Mutating a nanobody against a tetratricopeptide repeat protein

The site on this tetratricopeptide repeat protein from Planctomycetota posed a problem of mixed chemistry. Its helices presented nonpolar side chains, which favor burial, among charged ones, which are costly to pull out of water without a partner. A nanobody had to accommodate both. Every statement about binding here is a prediction drawn from a modelled interface, and neither structures nor outcomes were measured.

Target sequence: MSEIETLVAQQKWKRAQALLQRELLSSPTDHWVWFTLSLTYYEQKQYEQALECSKRAVQLQPDCPLALWHYAGALSMTGREEAAVAIWTVLLEMDIKQVAHGDCGEGMDWALRLINDVQYRLGRYFQRRGKTDLACAAFEKYLHNRAHGVESTYDQRPVKAYLAGTRVAR

Starting nanobody: QVQLVESGGGLVQAGDSLRLSCAASGRGVRHYAMGWFRQAPGKERERVASIGAIGDFTDYADSVKGRFTISRDNAKRTLYLQMNTLKPEDTAVYYCAAEDILGDLYWGQGTQVTVSS

Predicted structure:
């Protein structure tokens, strides 16, 4: 597993994928292998394969935040956005200590970043659907967290621009 | 364990209104997509209306658009179907359905709606 983790950190998706596929031969019920394989497919834009793998991970461990996150991402990228919203709301309602320190947890800073990335994804979903009040609510929570030192994989500048524009328009 | 229990069916006259309720219980059910289906005698079960987990998206069968309204109250874990301007062709057993995050469907036992002319 340390070789696979190294390859993932280096974004060597094809090599990580090959090792993960071999790992499934000996560890077919390891949800970490399944959602990590999903990540390699997702990053290679093979979203239907990512969906199959992440769904399997959720079947194996339905309360794993990483399995849920990868599954929601794959659902979103395969045109199943309402299903992704359901999972994002599950993630937002999880006890943050369970996210941080549970089976797949990587600590509080990591957990807060994951949850803030969910806020961003919900904001973008509502924005694309013209649900301005809901988009603003999600994005305001996202920016509040950023102002208090919570990280995110997403840039806050487009979010600030969007909120400024909605205030001018009304 | 998801359980869905419908209520509010009955015998009404054409043009009347009726409101169906579905009480949902079970872990996580407030995050499920939900819907109403119906089955008339001799016909296959058909979708009537569906609603997303947070109520932000609804969809209706063409035959009920403008007459029926689906809604949900997640605090009470209850799904509703407001049926206005009922027609004899709306006569059916109405079923509550819920779809978990994996796409598996759960069904209630149904409630009879009979619309006489």

Numbering runs sequentially along each chain, without an antibody scheme. Each mutant was made from the template, meaning the best design up to that point, and compared with it. Mutated residues always belong to the nanobody.

1. Arg30Asp reversed the charge of a CDR1 residue that formed a salt bridge with the target's Glu93. The mutant was predicted to bind about as tightly as the template, which was retained. Asp30 held no steady contact, while the nanobody's Phe57 gained packing against target Arg129. The salt bridge appeared dispensable.

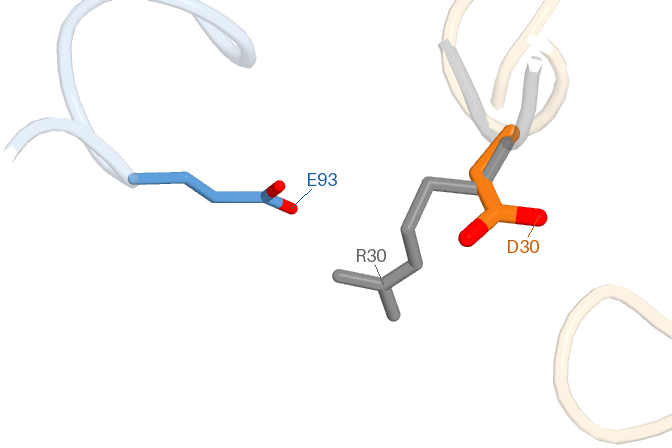
Arg30Asp beside Glu93, with the old side chain gray, the new one orange and target residues blue. Only one of the repeated predictions is pictured each time, with dashes for its possible hydrogen bonds; the discussion ignores those that don't recur across predictions.

2. Arg30Lys, Ile54Arg and Leu102Met came together. Arg30 paired with target Glu93, Ile54 in CDR2 lay against target Val85 and Phe126, and Leu102 in CDR3 rested on target Lys55, Val58, Gln59 and Tyr71, its backbone hydrogen-bonded to Lys55. In the calculations, this mutant performed far worse than the template. No reliable binding geometry emerged. A charge on the nonpolar patch beneath position 54 was one plausible cause.

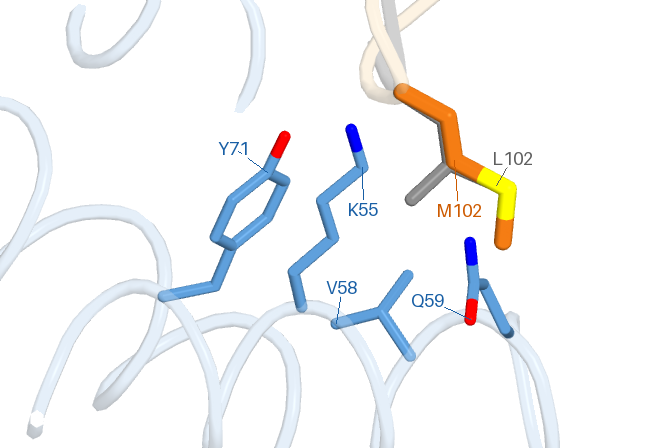
Leu102Met near target Lys55, Val58, Gln59 and Tyr71, with the mutant overlaid on the earlier pose.

3. Arg30His again replaced the arginine paired with target Glu93. Our calculations indicated that it favored complex formation, and it became the template. His30 hydrogen-bonded to Glu93. The compact ring may have supplied a polar partner with less flexibility to lose on binding.

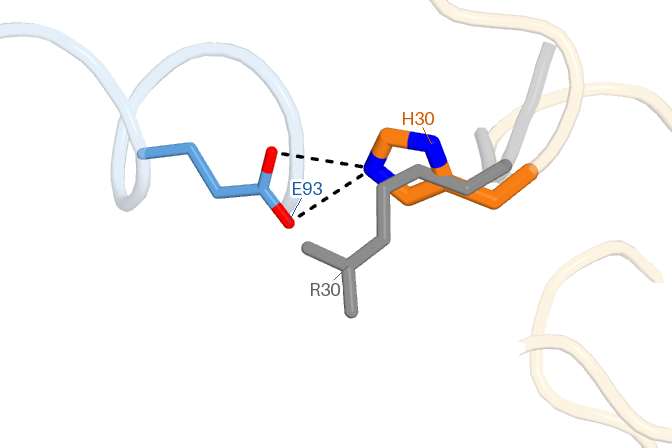
Arg30His beside target Glu93.

4. Phe57Tyr and Ile101Tyr changed a CDR2 ring lying on target Glu82 and a CDR3 residue that touched target Ile87 and made a backbone hydrogen bond to target Tyr71. The pair likely made a looser binder than the template. Those contacts survived, with Tyr57 also reaching target Arg129 and Tyr101 reaching target Leu68. The added contacts did not explain the loss, though a ring may have been too bulky at 101.

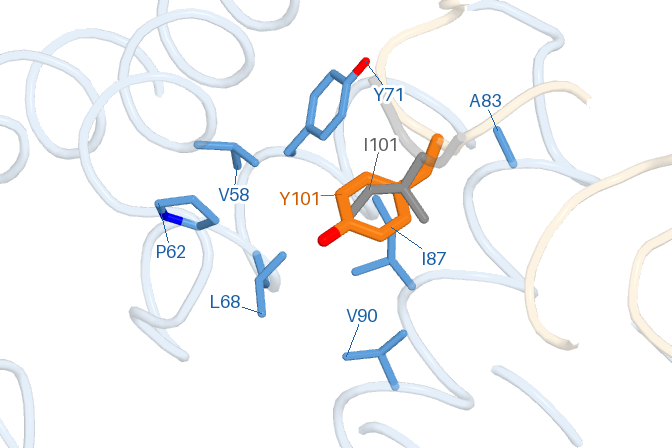
Ile101Tyr among target Leu68, Tyr71, Ile87 and their neighbors.

5. Ile54Pro, Asp56Ser and Leu102Met altered the contact with target Val85 and Phe126, a CDR2 aspartate hydrogen-bonded to target Tyr125 and, through backbone, Lys131, and the leucine on target Val58 and Tyr71. With these in place, predicted binding was much weaker than for the template. The model found no dependable pose, perhaps because two loops were disturbed at once.

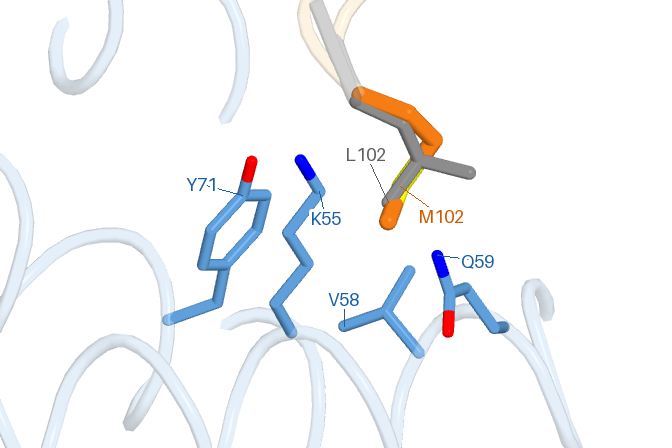
Leu102Met near target Lys55, Val58, Gln59 and Tyr71.

6. His30Lys, Ile54Leu and Phe57Tyr replaced the partners of target Glu93, of Val85 and Phe126, and of Glu82, respectively. The mutant was expected to be far less able to bind than the template. Yet Lys30 formed a salt bridge with Glu93, Leu54 added target Thr89, and Tyr57 stayed on Glu82. These contacts offered no clear explanation, although giving up His30 may have contributed.

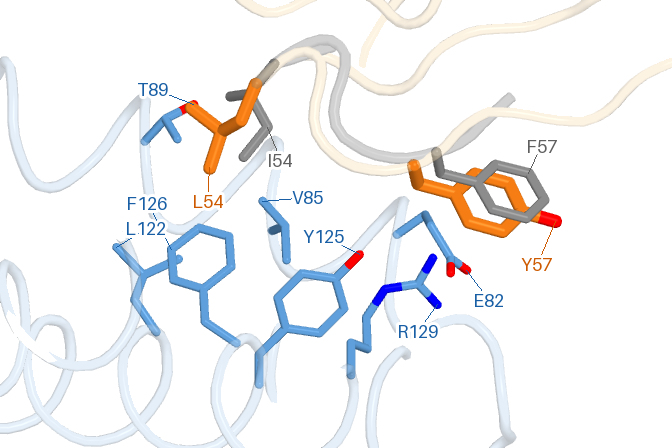
Ile54Leu and Phe57Tyr near target Glu82, Val85, Thr89 and Phe126.

7. Ile54Pro, Asp56Val and Ile101Leu changed the residues touching target Val85 and Phe126, Tyr125 and Lys131, and Tyr71 and Ile87, respectively. This mutant was predicted to bind more loosely than the template. Pro54 kept only Val85, Val56 traded its hydrogen bonds for packing on target Lys131 and Leu134, and Leu101 added target Ala86. Losing Phe126 may have mattered, but no mutation was isolated.

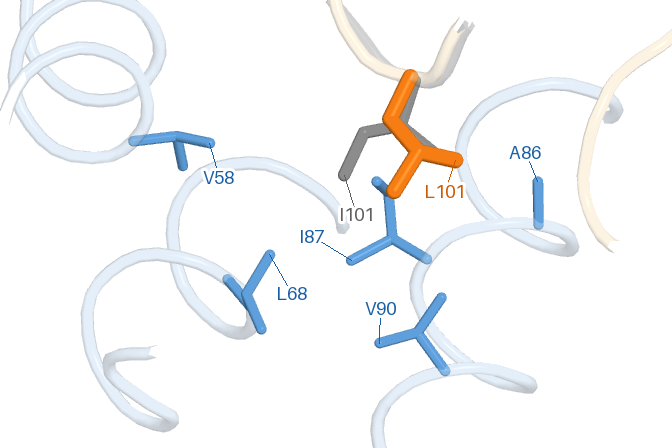
Ile101Leu near target Ala86, Ile87 and Val90.

8. Ala33Leu, Ile54Leu and Phe57Tyr combined a CDR1 position that had no steady contact with the residues on target Val85, Phe126 and Glu82. In the calculations, the mutant performed better than the template and replaced it. Leu33 packed against target Glu82 and Ala83, Leu54 added target Thr89, and Tyr57 added target Arg129, which also formed a salt bridge with the nanobody's Asp56. Mutant 6 shared both CDR2 mutations, so the difference between the two lay in Leu33, the retained His30, or both.

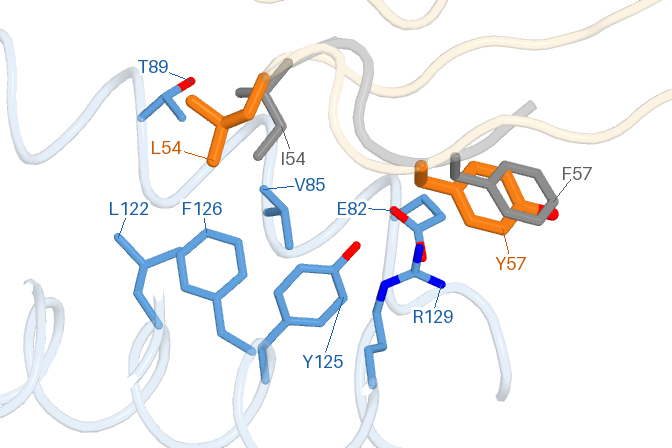
Ile54Leu and Phe57Tyr near target Glu82, Val85, Thr89, Phe126 and Arg129.

9. Arg replaced a CDR2 methyl group resting on target Ala86 in the single mutant Ala53Arg. Our calculations indicated that this strongly disfavored complex formation relative to the template. No convincing pose remained. A long, charged side chain probably could not fit so close to the helix.

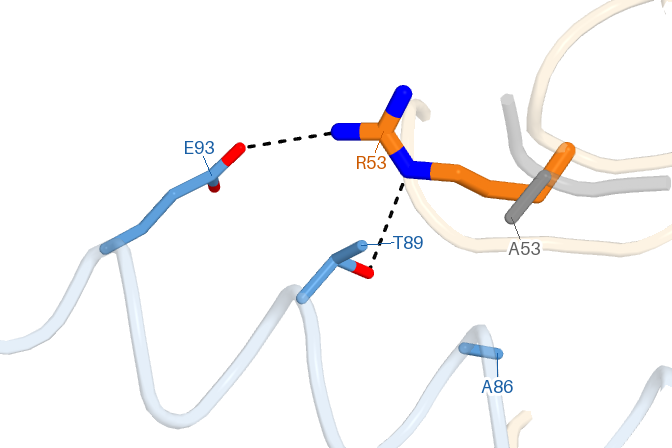
Ala53Arg near target Ala86, Thr89 and Glu93.

10. Leu33Tyr, Leu54Ala and Ile101Met changed the residues on target Glu82 and Ala83, on Val85, Thr89 and Phe126, and on Tyr71 and Ile87. Together they likely made a far looser binder than the template. The complex could not be modelled reliably. Crowding at 33 or a cavity at 54 might have been responsible.

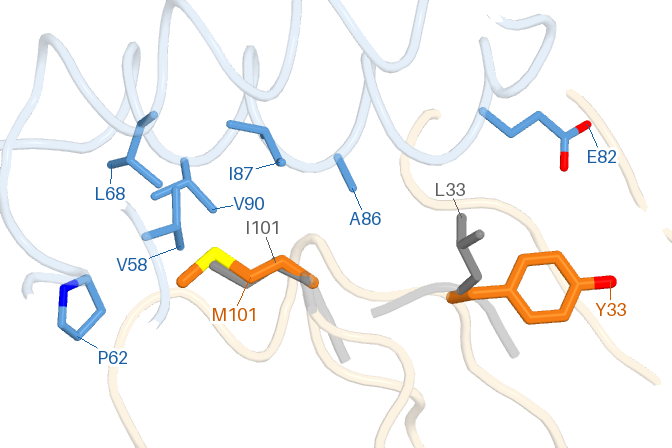
Ile101Met and Leu33Tyr near target Glu82, Ala86 and Ile87.

11. Leu102Ile and Gly103Ser altered the CDR3 leucine, now packed on target Val58, Gln59 and Tyr71, and its neighbor, which had no steady contact. With both in place, computed binding was weaker than for the template. Ile102 kept the backbone bond to target Lys55 but lost Tyr71, while Ser103 only grazed target Lys55, Tyr71 and Arg80. Earlier branching of the side chain, or the loss of glycine's flexibility, may have spoiled the fit.

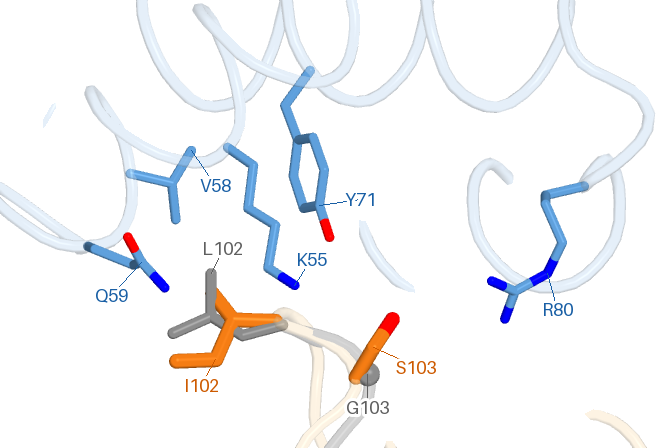
Leu102Ile and Gly103Ser near target Lys55, Val58, Gln59, Tyr71 and Arg80.

12. Leu33Gly removed the side chain lying on target Glu82 and Ala83. The mutant was expected to be less able to bind than the template. Gly33 made no steady contact, and the nanobody's Asp56 and Tyr57 both lost target Arg129, although Asp56 regained a backbone bond to target Lys131. Leu33 therefore seemed both to fill space and to help position CDR2.

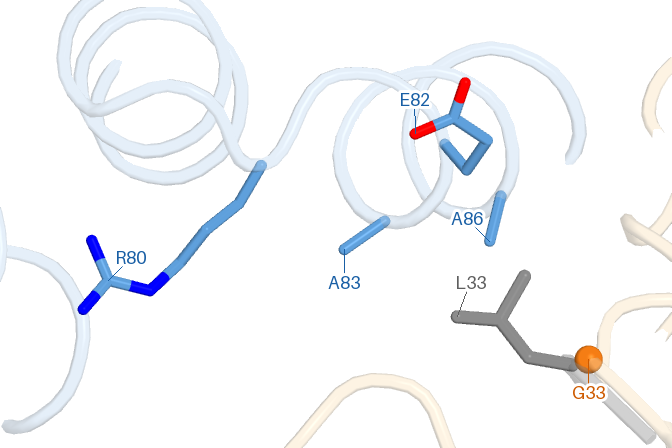
Leu33Gly near target Glu82 and Ala83.

13. Leu54Gln, Tyr57Phe and Leu102Gly replaced the residues on target Val85, Thr89 and Phe126, on Glu82 and Arg129, and on Val58, Gln59 and Tyr71. The mutant was predicted to bind far more loosely than the template. It had no trustworthy pose, plausibly because nonpolar packing was sacrificed in two loops.

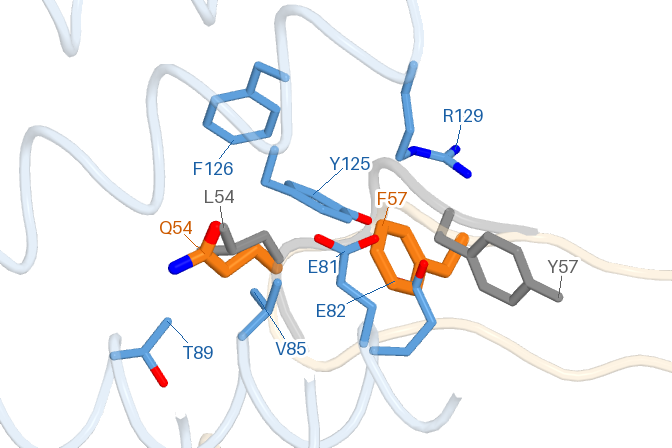
Tyr57Phe and Leu54Gln near target Glu82, Val85, Phe126 and Arg129, with the mutant overlaid on the earlier pose.

14. His31Tyr, Leu33Glu and Tyr57Leu changed a CDR1 histidine that hydrogen-bonded to target Thr89 and Glu93 and touched Val90, plus two residues lying on target Glu82. In the calculations, the mutant performed far worse than the template. Its placement was uncertain. Repulsion between Glu33 and Glu82, or loss of the histidine's bonds, could have contributed.

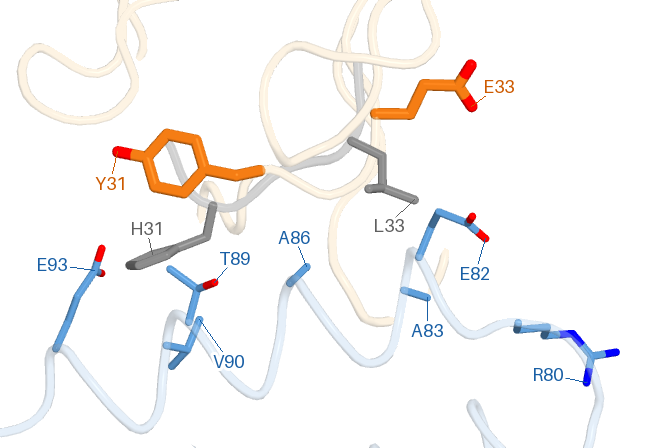
His31Tyr and Leu33Glu near target Glu82, Ala83, Thr89 and Glu93.

15. Ala53Val and Asp56Thr altered the methyl on target Ala86 and the aspartate bonded to target Tyr125 and Arg129. Our calculations indicated that the pair favored complex formation, and it became the template. Val53 reached target Thr89 as well as Ala86, whereas Thr56 merely brushed target Tyr125, Phe126, Lys131 and Leu134. Snugger packing or a lower cost of shedding water may have outweighed the lost bonds, but the two mutations were not separated.

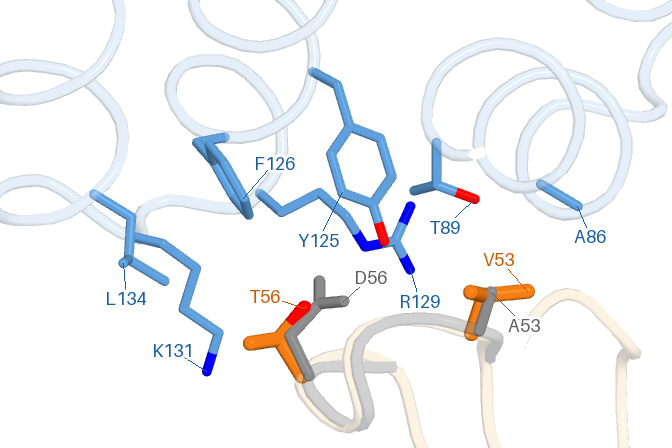
Asp56Thr and Ala53Val near target Ala86, Thr89, Tyr125 and Arg129.

16. Leu33Lys, Ile101Glu and Leu102Arg put charges in place of the residues packed on target Glu82 and Ala83, on Ile87, and on Val58, Gln59 and Tyr71. They likely made a far looser binder than the template. No credible pose was found, consistent with the cost of burying charges against nonpolar surface.

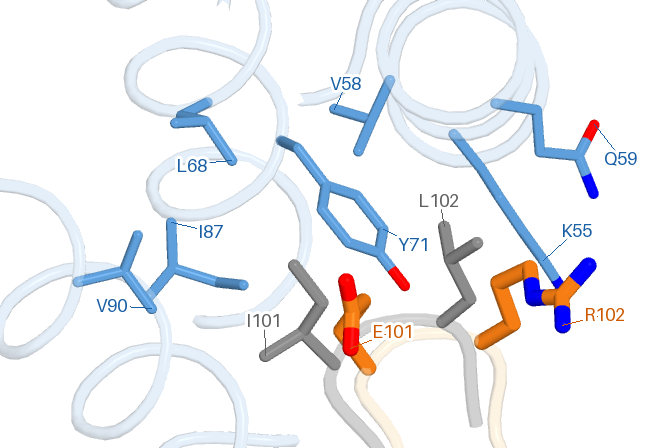
Ile101Glu and Leu102Arg near target Lys55, Val58, Tyr71 and Ile87, with the mutant overlaid on the earlier pose.

The best design was mutant 15, carrying Arg30His, Ala33Leu, Ala53Val, Ile54Leu, Asp56Thr and Phe57Tyr. It was predicted to bind far better than the starting nanobody, with a confidently modelled interface.

Final nanobody: QVQLVESGGGLVQAGDSLRLSCAASGRGVHHYLMGWFRQAPGKERERVASIGVLGTYTDYADSVKGRFTISRDNAKRTLYLQMNTLKPEDTAVYYCAAEDILGDLYWGQGTQVTVSS

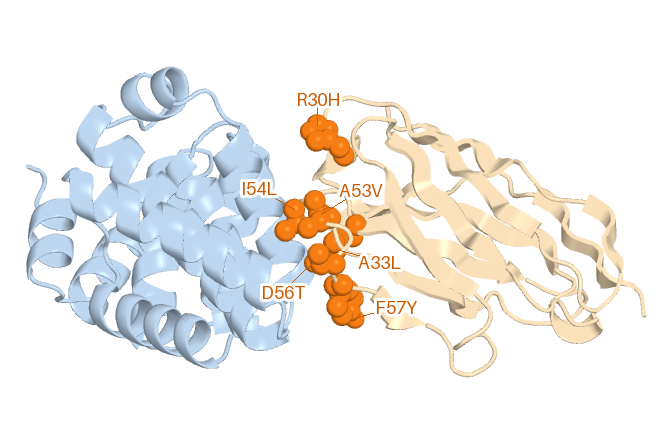
The final complex, with the target pale blue, the nanobody pale orange and side chains that differ from the start as orange spheres.

For this target, the predictions favored neutral side chains of well-matched size. In CDR1, histidines at 30 and 31 supplied hydrogen bonds to target Glu93, with His31 also engaging Thr89, and Leu33 covered target Glu82 and Ala83. In CDR2, small nonpolar Val53 sat on target Ala86, Leu54 on Val85, Thr89 and Phe126, and aromatic Tyr57 on Glu82 and Arg129. In CDR3, aliphatic Ile101 and Leu102 packed on target Ile87 and on Val58, Gln59 and Tyr71, with backbone bonds to Tyr71 and Lys55.

The predictions did not require salt bridges at 30 or 56. They disfavored arginine at 53 and glycine at 33. Less directly, since the evidence came from combined mutations, they argued against charges at 33, 54, 101 and 102, and against shrinking the leucines at 54 and 102.